The surface that the binder covered was a long, glycine-rich loop and the helix that follows it, with a small neighbouring turn at the edge. It belonged to an Hpt domain-containing protein from Phaeodactylibacter sp., and the binder was a 94-residue minibinder. All structures and effects on binding described here came from computation, and none from experiment.

Target sequence: MPNLNQPFHDLQILAERVIKGDNFEVDLQIFEQFAGELRLWVLDNFEGYRIRQLARGIPEIEYSGKRGGLWGALGASGIRMYKQYQEREEVKGQIREIARIFDAIHRLISDETDDLV

Starting binder sequence: SNPARELADLLRDLLENRPEEGRSFAEDLIDQAIDDIRDGIIEIVIDDDGNRVLRFEAPNTGDEVSVSINGVDFDDEDDLIALLLAALQADADQ

Modelled complex:
């Protein structure tokens, strides 16, 4: 097996990109796809109860907003811009939680691999 | 009822009273304004005097708004936030 650490490190980098927010919608789509694939890979390759419990407990992200341009979207209410910002901040909180869960999975996988050697 | 004034007032209040959230919100708004520049909604032009200005149409009136960017340090977040507030205020004054 190639370096088992690489996918988990890559996920952390992708999470940091979403949190930074420069290309939020694009980075979120990339993160969701990668996290979903990594979760399935974990479930397909590891049978440990705690590893599988953590992987099944990874939350789904609910994001229906779309960031538009500021003046193009300002419309009738400046308060709407703040509510959209708050929604993006809530998603970032969910990203941090998912990253934490994958760190926990990564540690458990590393411990099992070390024990087998 | 003016959306630009409402937004500017909200951002000023956040910057004064909850500065970490206010700066975070400002960064989000600046990113959206950069999207507007990329999409041609905000233009960067040089006027007859050689001054660099941001130029856009106020959404509620259709009037052209120009805001000077002379002396703005685009690597300084405080300068960018001041520019954002100035642009919102110029829109609100239409």
């Amino acid at each position: 097996m190639p370096n088992l650490n690489q996918p988990f490190h890559d996920l952390q980098i992708l999470a940091e990109r979403v949190i930074k927010g420069d290309n939020f919608e694009v980075d979120l789509q990339i993160f969701e796809q990668f996290a979903g694939e990594l979760r399935l890979w974990v479930l397909d390759n590891f049978e440990g109860y705690r590893i599988r419990q953590l992987a099944r407990g990874i939350p789904e992200i609910e994001y229906s907003g779309k960031r538009g341009g500021l003046w193009g979207a300002l419309g009738a209410s400046g308060i709407r811009m703040y509510k959209q910002y708050q929604e993006r901040e809530e998603v970032k909180g969910q990203i941090r939680e998912i990253a934490r869960i994958f760190d926990a999975i990564h540690r458990l996988i590393s411990d099992e691999t070390d024990d087998l050697v | 009822s003016n959306p630009a004034r409402e937004l500017a007032d909200l951002l000023r209040d956040l910057l004064e009273n909850r500065p970490e959230e206010g700066r975070s919100f400002a960064e989000d708004l600046i990113d959206q304004a950069i999207d507007d520049i990329r999409d041609g909604i905000i233009e960067i032009v040089i006027d007859d005097d050689g001054n660099r200005v941001l130029r856009f149409e106020a959404p509620n009136t259709g009037d052209e708004v120009s805001v000077s960017i002379n002396g703005v340090d685009f690597d300084d977040e405080d300068d960018l936030i001041a520019l954002l507030l100035a642009a919102l205020q110029a829109d609100a004054d239409q």

The target loop presented L70, W71 and L74, while the target helix presented M81, Y82, Y85 and R88. The binder's first two helices lay against this surface, and its strands and third helix gathered around W71. Each mutant was built from, and compared with, the best design so far, called the reference. At first this was the starting design. Mutations always refer to the binder.

The L88R mutant, altered in the third helix, was predicted to bind much more weakly. Binder L88 had packed against target W71, and with arginine there, no reliable bound structure emerged. A long, charged side chain was probably a poor substitute for leucine beside the largely nonpolar indole ring.

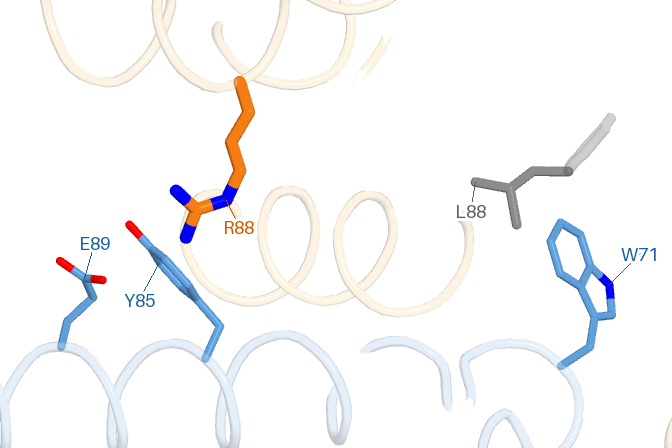
L88R overlaid on the reference pose near target W71, Y85 and E89, with the old side chain gray, the new one orange and target residues blue. Only one of the repeated predictions is pictured each time, with dashes for its possible hydrogen bonds; only those that persist from model to model count as bonds in the text.

Combining D28Y in the second helix with F56I in the second strand gave a far poorer predicted binder. D28 had rested on target Y85 and formed a salt bridge with target R88, while F56 had touched target W71. The mutant could not be placed on the target with confidence, and this result alone could not separate the two mutations.

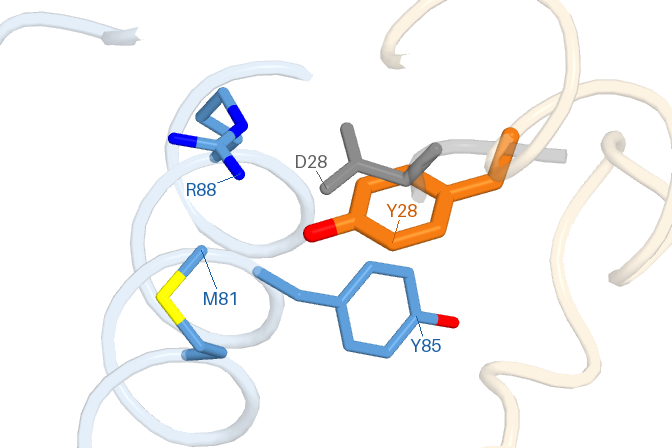
D28Y overlaid on the reference pose, with target M81, Y85 and R88.

S1Y, at the binder's N-terminus, was predicted to be highly damaging. Serine had only grazed target A76, yet the tyrosine mutant had no dependable binding mode. So slight an original contact did not explain the size of the effect.

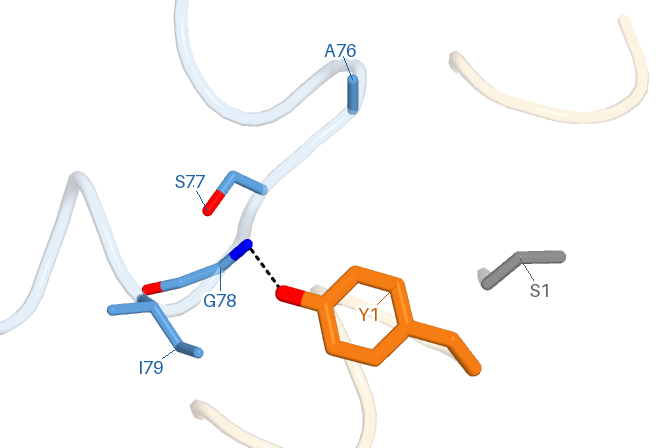
S1Y with target A76, S77, G78 and I79.

Together, D31Y and Q32W in the second helix were predicted to be beneficial. D31 had sat close to the like-charged target D22, whereas Y31 packed against target G21 and D22. W32 kept the glutamine's contacts with target R67, G69 and L70, including a hydrogen bond between its own backbone and that of L70, and also reached target M81 and R88. Relief of charge repulsion and a ring broad enough to span loop and helix could both have helped, though their shares were unresolved. This mutant became the reference.

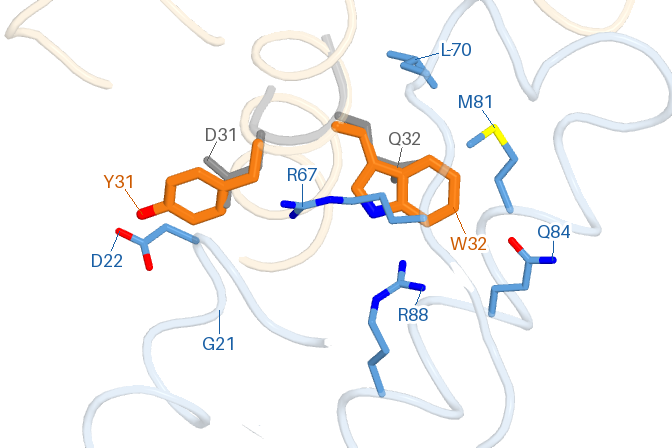
D31Y and Q32W with target G21, D22, R67, L70, M81, Q84 and R88.

Made alone on the new reference, D28Y was predicted to be strongly deleterious. No convincing complex was obtained. Tyrosine could not supply the negative charge that had paired D28 with target R88, which suggested that this salt bridge mattered.

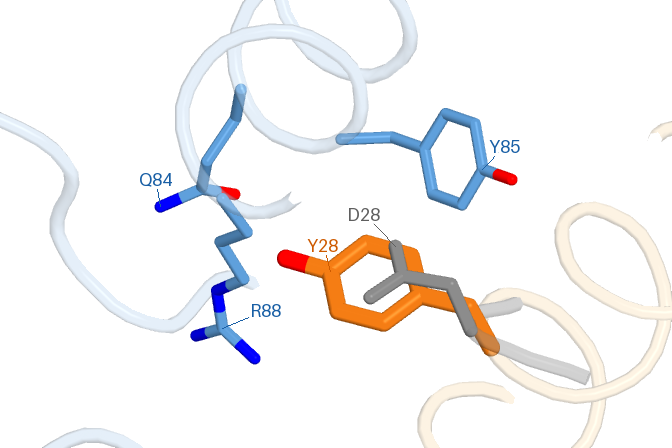
D28Y with target Q84, Y85 and R88.

F56I on its own yielded a better predicted binder. Isoleucine packed against target W71 just as phenylalanine had, so the contacts did not reveal the reason, although a smaller, branched side chain may have fitted the ring more comfortably. The result pointed to D28Y as the likely problem in the earlier pairing. I56 was carried forward with Y31 and W32.

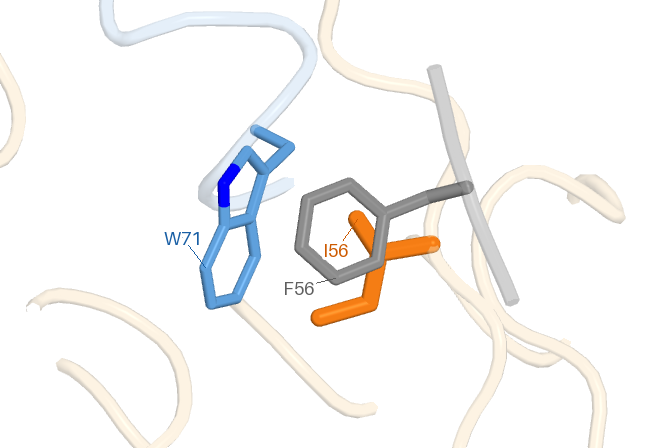
F56I beside target W71.

With A4L in the first helix, the binder was predicted to bind far more weakly. Alanine had brushed target L74, and leucine made only a glancing contact with target W71. Meanwhile, binder P3 and L7 lost their packing on L74, and binder E6 lost a hydrogen bond to the backbone of target I79. The added bulk apparently disturbed its neighbours while gaining little itself.

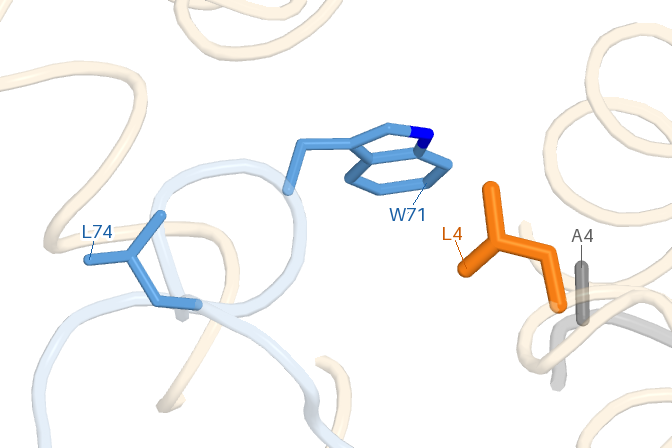
A4L with target W71 and L74.

E6F, also in the first helix, was predicted to be very damaging. Glutamate had packed against target G78 and I79 and hydrogen-bonded to their backbone, at the start of the target helix. Helix starts expose backbone NH groups that suit a carboxylate. Phenylalanine could not accept such bonds, which may be why the model found no credible pose.

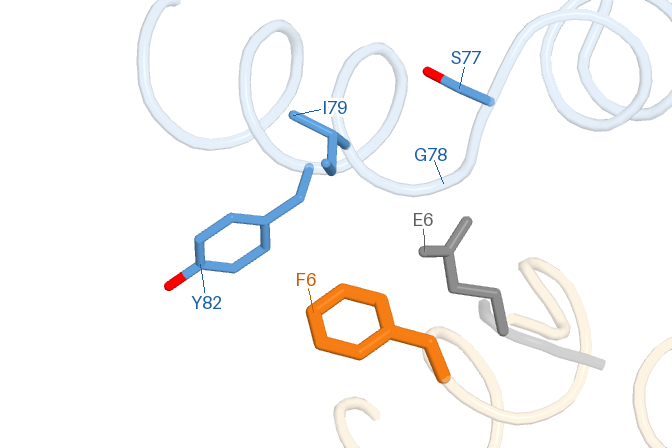
E6F with target S77, G78, I79 and Y82.

The double mutant E6P and A87P was a much poorer predicted binder. It removed the same glutamate and replaced an alanine that had touched target W71 from the third helix. Its position on the target was left uncertain. Proline lacks the backbone NH needed within a helix, so either mutation could have distorted the binder as well as changing a contact.

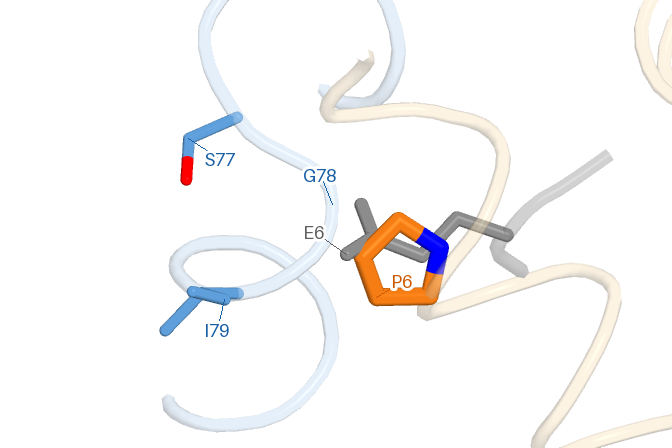
E6P with target S77, G78 and I79.

Pairing D35P in the second helix with L88V in the third was predicted to be severely deleterious. D35 had packed against target R67 and formed a salt bridge with it, and binder L88 had lain against target W71. No trustworthy complex formed in the model. The lost charge, a proline within a helix and the shorter reach of valine were all possible causes.

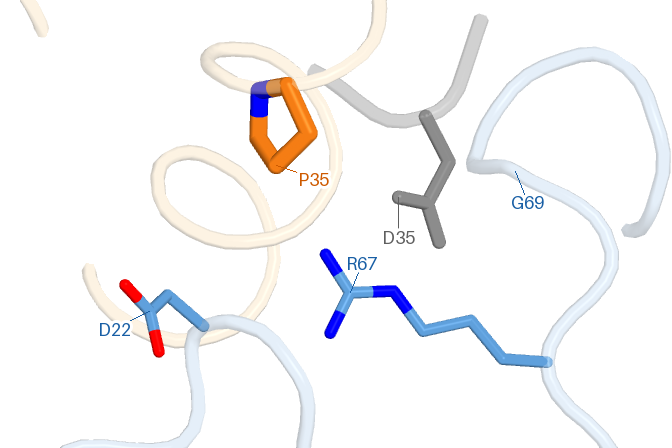
D35P overlaid on the reference pose, with target D22, R67 and G69.

F25I, in the second helix, gave a mutant predicted to bind much more weakly. The phenylalanine had nestled among target M81, Y82 and Y85, and without it the binding mode was undefined. Isoleucine probably could not fill the space that a flat ring occupied there. The very exchange that had helped at position 56 thus depended on its surroundings.

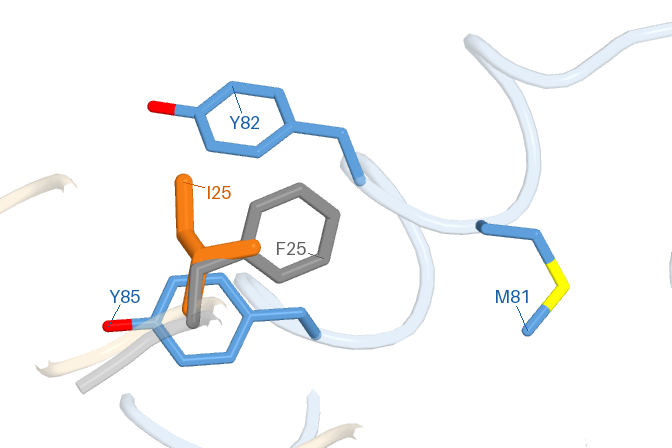
F25I overlaid on the reference pose, with target M81, Y82 and Y85.

P3G, near the start of the first helix, was predicted to be advantageous. Proline had packed along target L74 to S77, whereas glycine made a backbone-to-backbone hydrogen bond with target A76. Elsewhere, binder W32 gained packing on target Q84 and a hydrogen bond to the backbone of target G68, and binder N60 bonded to the backbone of target G72. Binder E6 and L7 gave up some packing. Removing the rigid ring may have let the target loop settle into better hydrogen bonding. The reference now carried G3, Y31, W32 and I56.

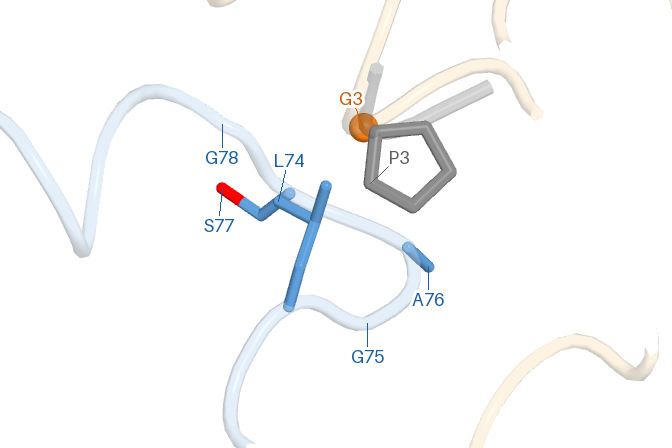
P3G with target L74, G75, A76, S77 and G78.

In this background, D28Y produced a far poorer predicted binder. Once more, exchanging the aspartate that met target Y85 and R88 left no well-defined complex. The changes accumulated elsewhere had not made the salt bridge appear dispensable.

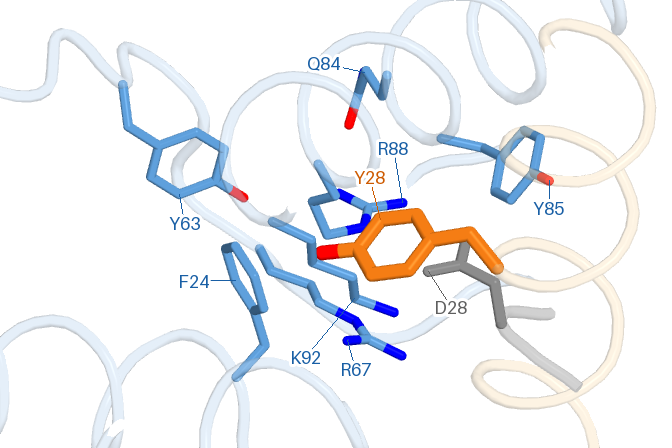
D28Y overlaid on the reference pose, with target residues including R67, Q84, Y85 and R88.

D91N, in the third helix, was predicted to be strongly deleterious. Aspartate had hydrogen-bonded to target W71, but asparagine merely packed against it. Binder G3 and W32 also lost their hydrogen bonds to the target loop backbone, and gains such as a salt bridge from binder D35 to target R67 did not compensate. A carboxylate is a stronger acceptor than an amide for the indole NH, and it may have helped hold the whole loop in place.

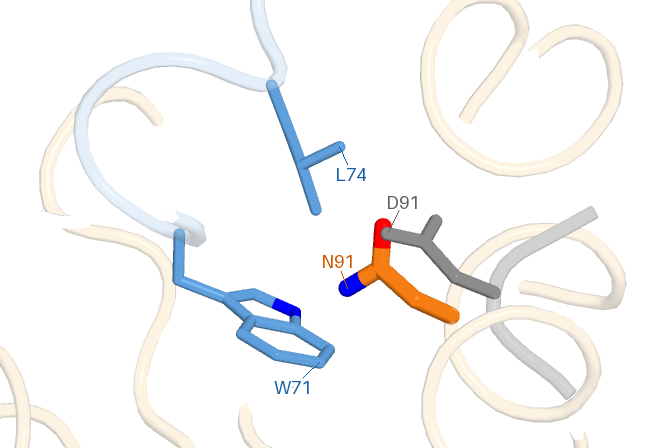
D91N with target W71 and L74.

A mutant carrying W32D and N60D was predicted to bind far more weakly. W32 had stretched from the target loop to target M81 and Q84, and N60, in a binder loop, had hydrogen-bonded to the backbone of target G72 and L74. No reliable pose remained. Aspartate offered neither the broad surface of tryptophan nor the side-chain hydrogen bond donor of asparagine, and either loss could have been responsible.

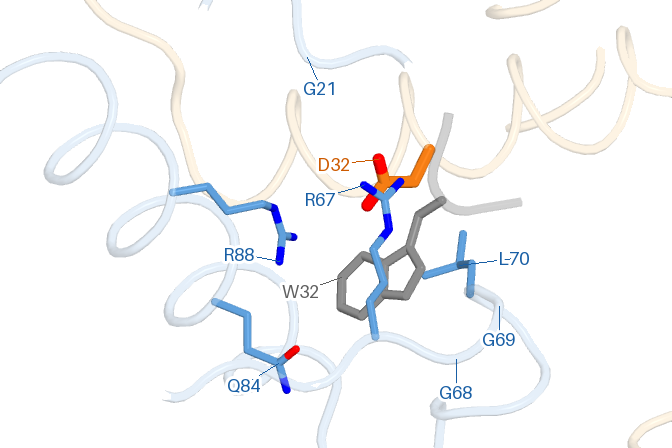
W32D overlaid on the reference pose, with target residues including G68, G69, L70 and Q84.

W32Q, which restored the original glutamine, was predicted to be highly damaging. Q32 packed only on target L70, without the tryptophan's hydrogen bonds or its reach to target G69, M81 and Q84. Binder L29 and A33 also lost hold of L70, and binder G3 lost its bond to target A76. With Y31 still present, this mutant showed that W32 mattered in its own right, probably by supporting the target loop against the target helix.

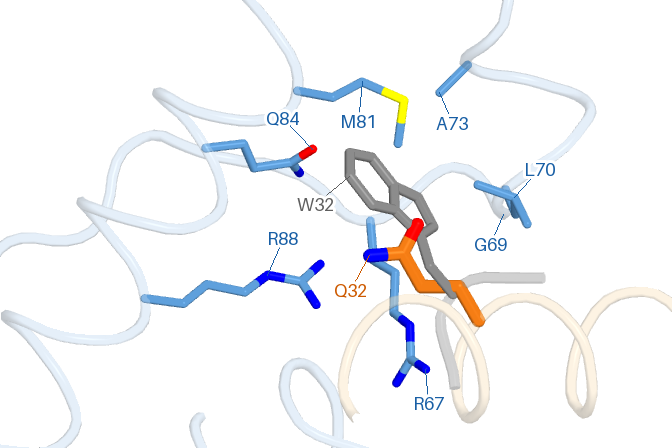
W32Q with target residues including G69, L70, M81 and Q84.

D28Y and W32Q together gave a poorer predicted binder, though the drop was smaller than with either alone. Y28 packed on target M81, Q84, Y85 and R88 and hydrogen-bonded to Q84, but the salt bridge was gone. Q32 retained packing on target G69, L70 and M81 and the backbone bond to L70, while binder D36 and N60 lost their bonds to target G72. Tyrosine may have filled some of the space vacated by tryptophan. Extra room could not be the whole story, since D28Y had also fared badly beside Q32 when paired with F56I. The reference was kept.

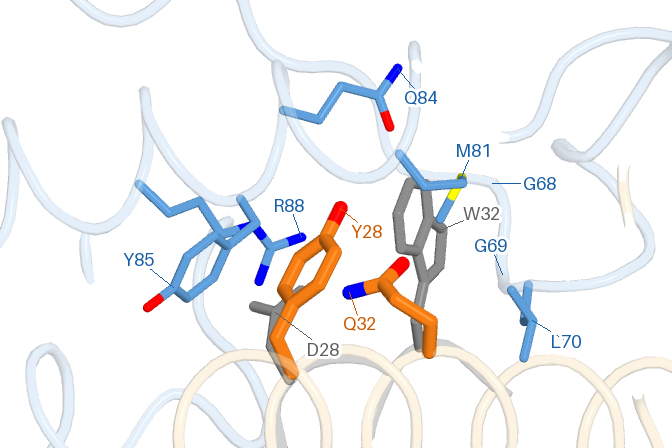
D28Y and W32Q with target residues including L70, M81, Q84, Y85 and R88.

The best design overall carried P3G, D31Y, Q32W and F56I. It was predicted to bind much more tightly than the starting design, with a confidently modelled interface.

Final binder sequence: SNGARELADLLRDLLENRPEEGRSFAEDLIYWAIDDIRDGIIEIVIDDDGNRVLRIEAPNTGDEVSVSINGVDFDDEDDLIALLLAALQADADQ

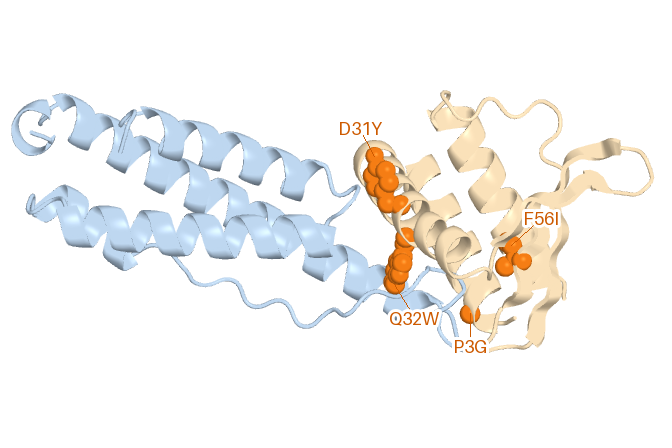
The final complex, with the target pale blue, the binder pale orange and the side chains that differ from the start as orange spheres.

Along the target helix, the predictions favoured an aromatic ring at binder position 25 among M81, Y82 and Y85, flanked by acids: binder E6 at the start of that helix and binder D28 opposite target R88. Tryptophan at position 32 bridged this helix and the loop. Tyrosine at position 31 replaced an acid facing target D22, although it was never tested alone.

Around target W71, the predictions favoured aliphatic side chains, binder I56 and L88, together with the charged acceptor D91. The exposed backbone of the target loop was met by hydrogen bonds from binder G3, W32, D36 and N60, of which D36 was never varied. They disfavoured bulky residues at binder positions 1 and 4, a positive charge at 88, and the loss of the ring at 25 or 32 or the acid at 6, 28 or 91. Prolines introduced within helices also fared poorly, though only alongside other mutations.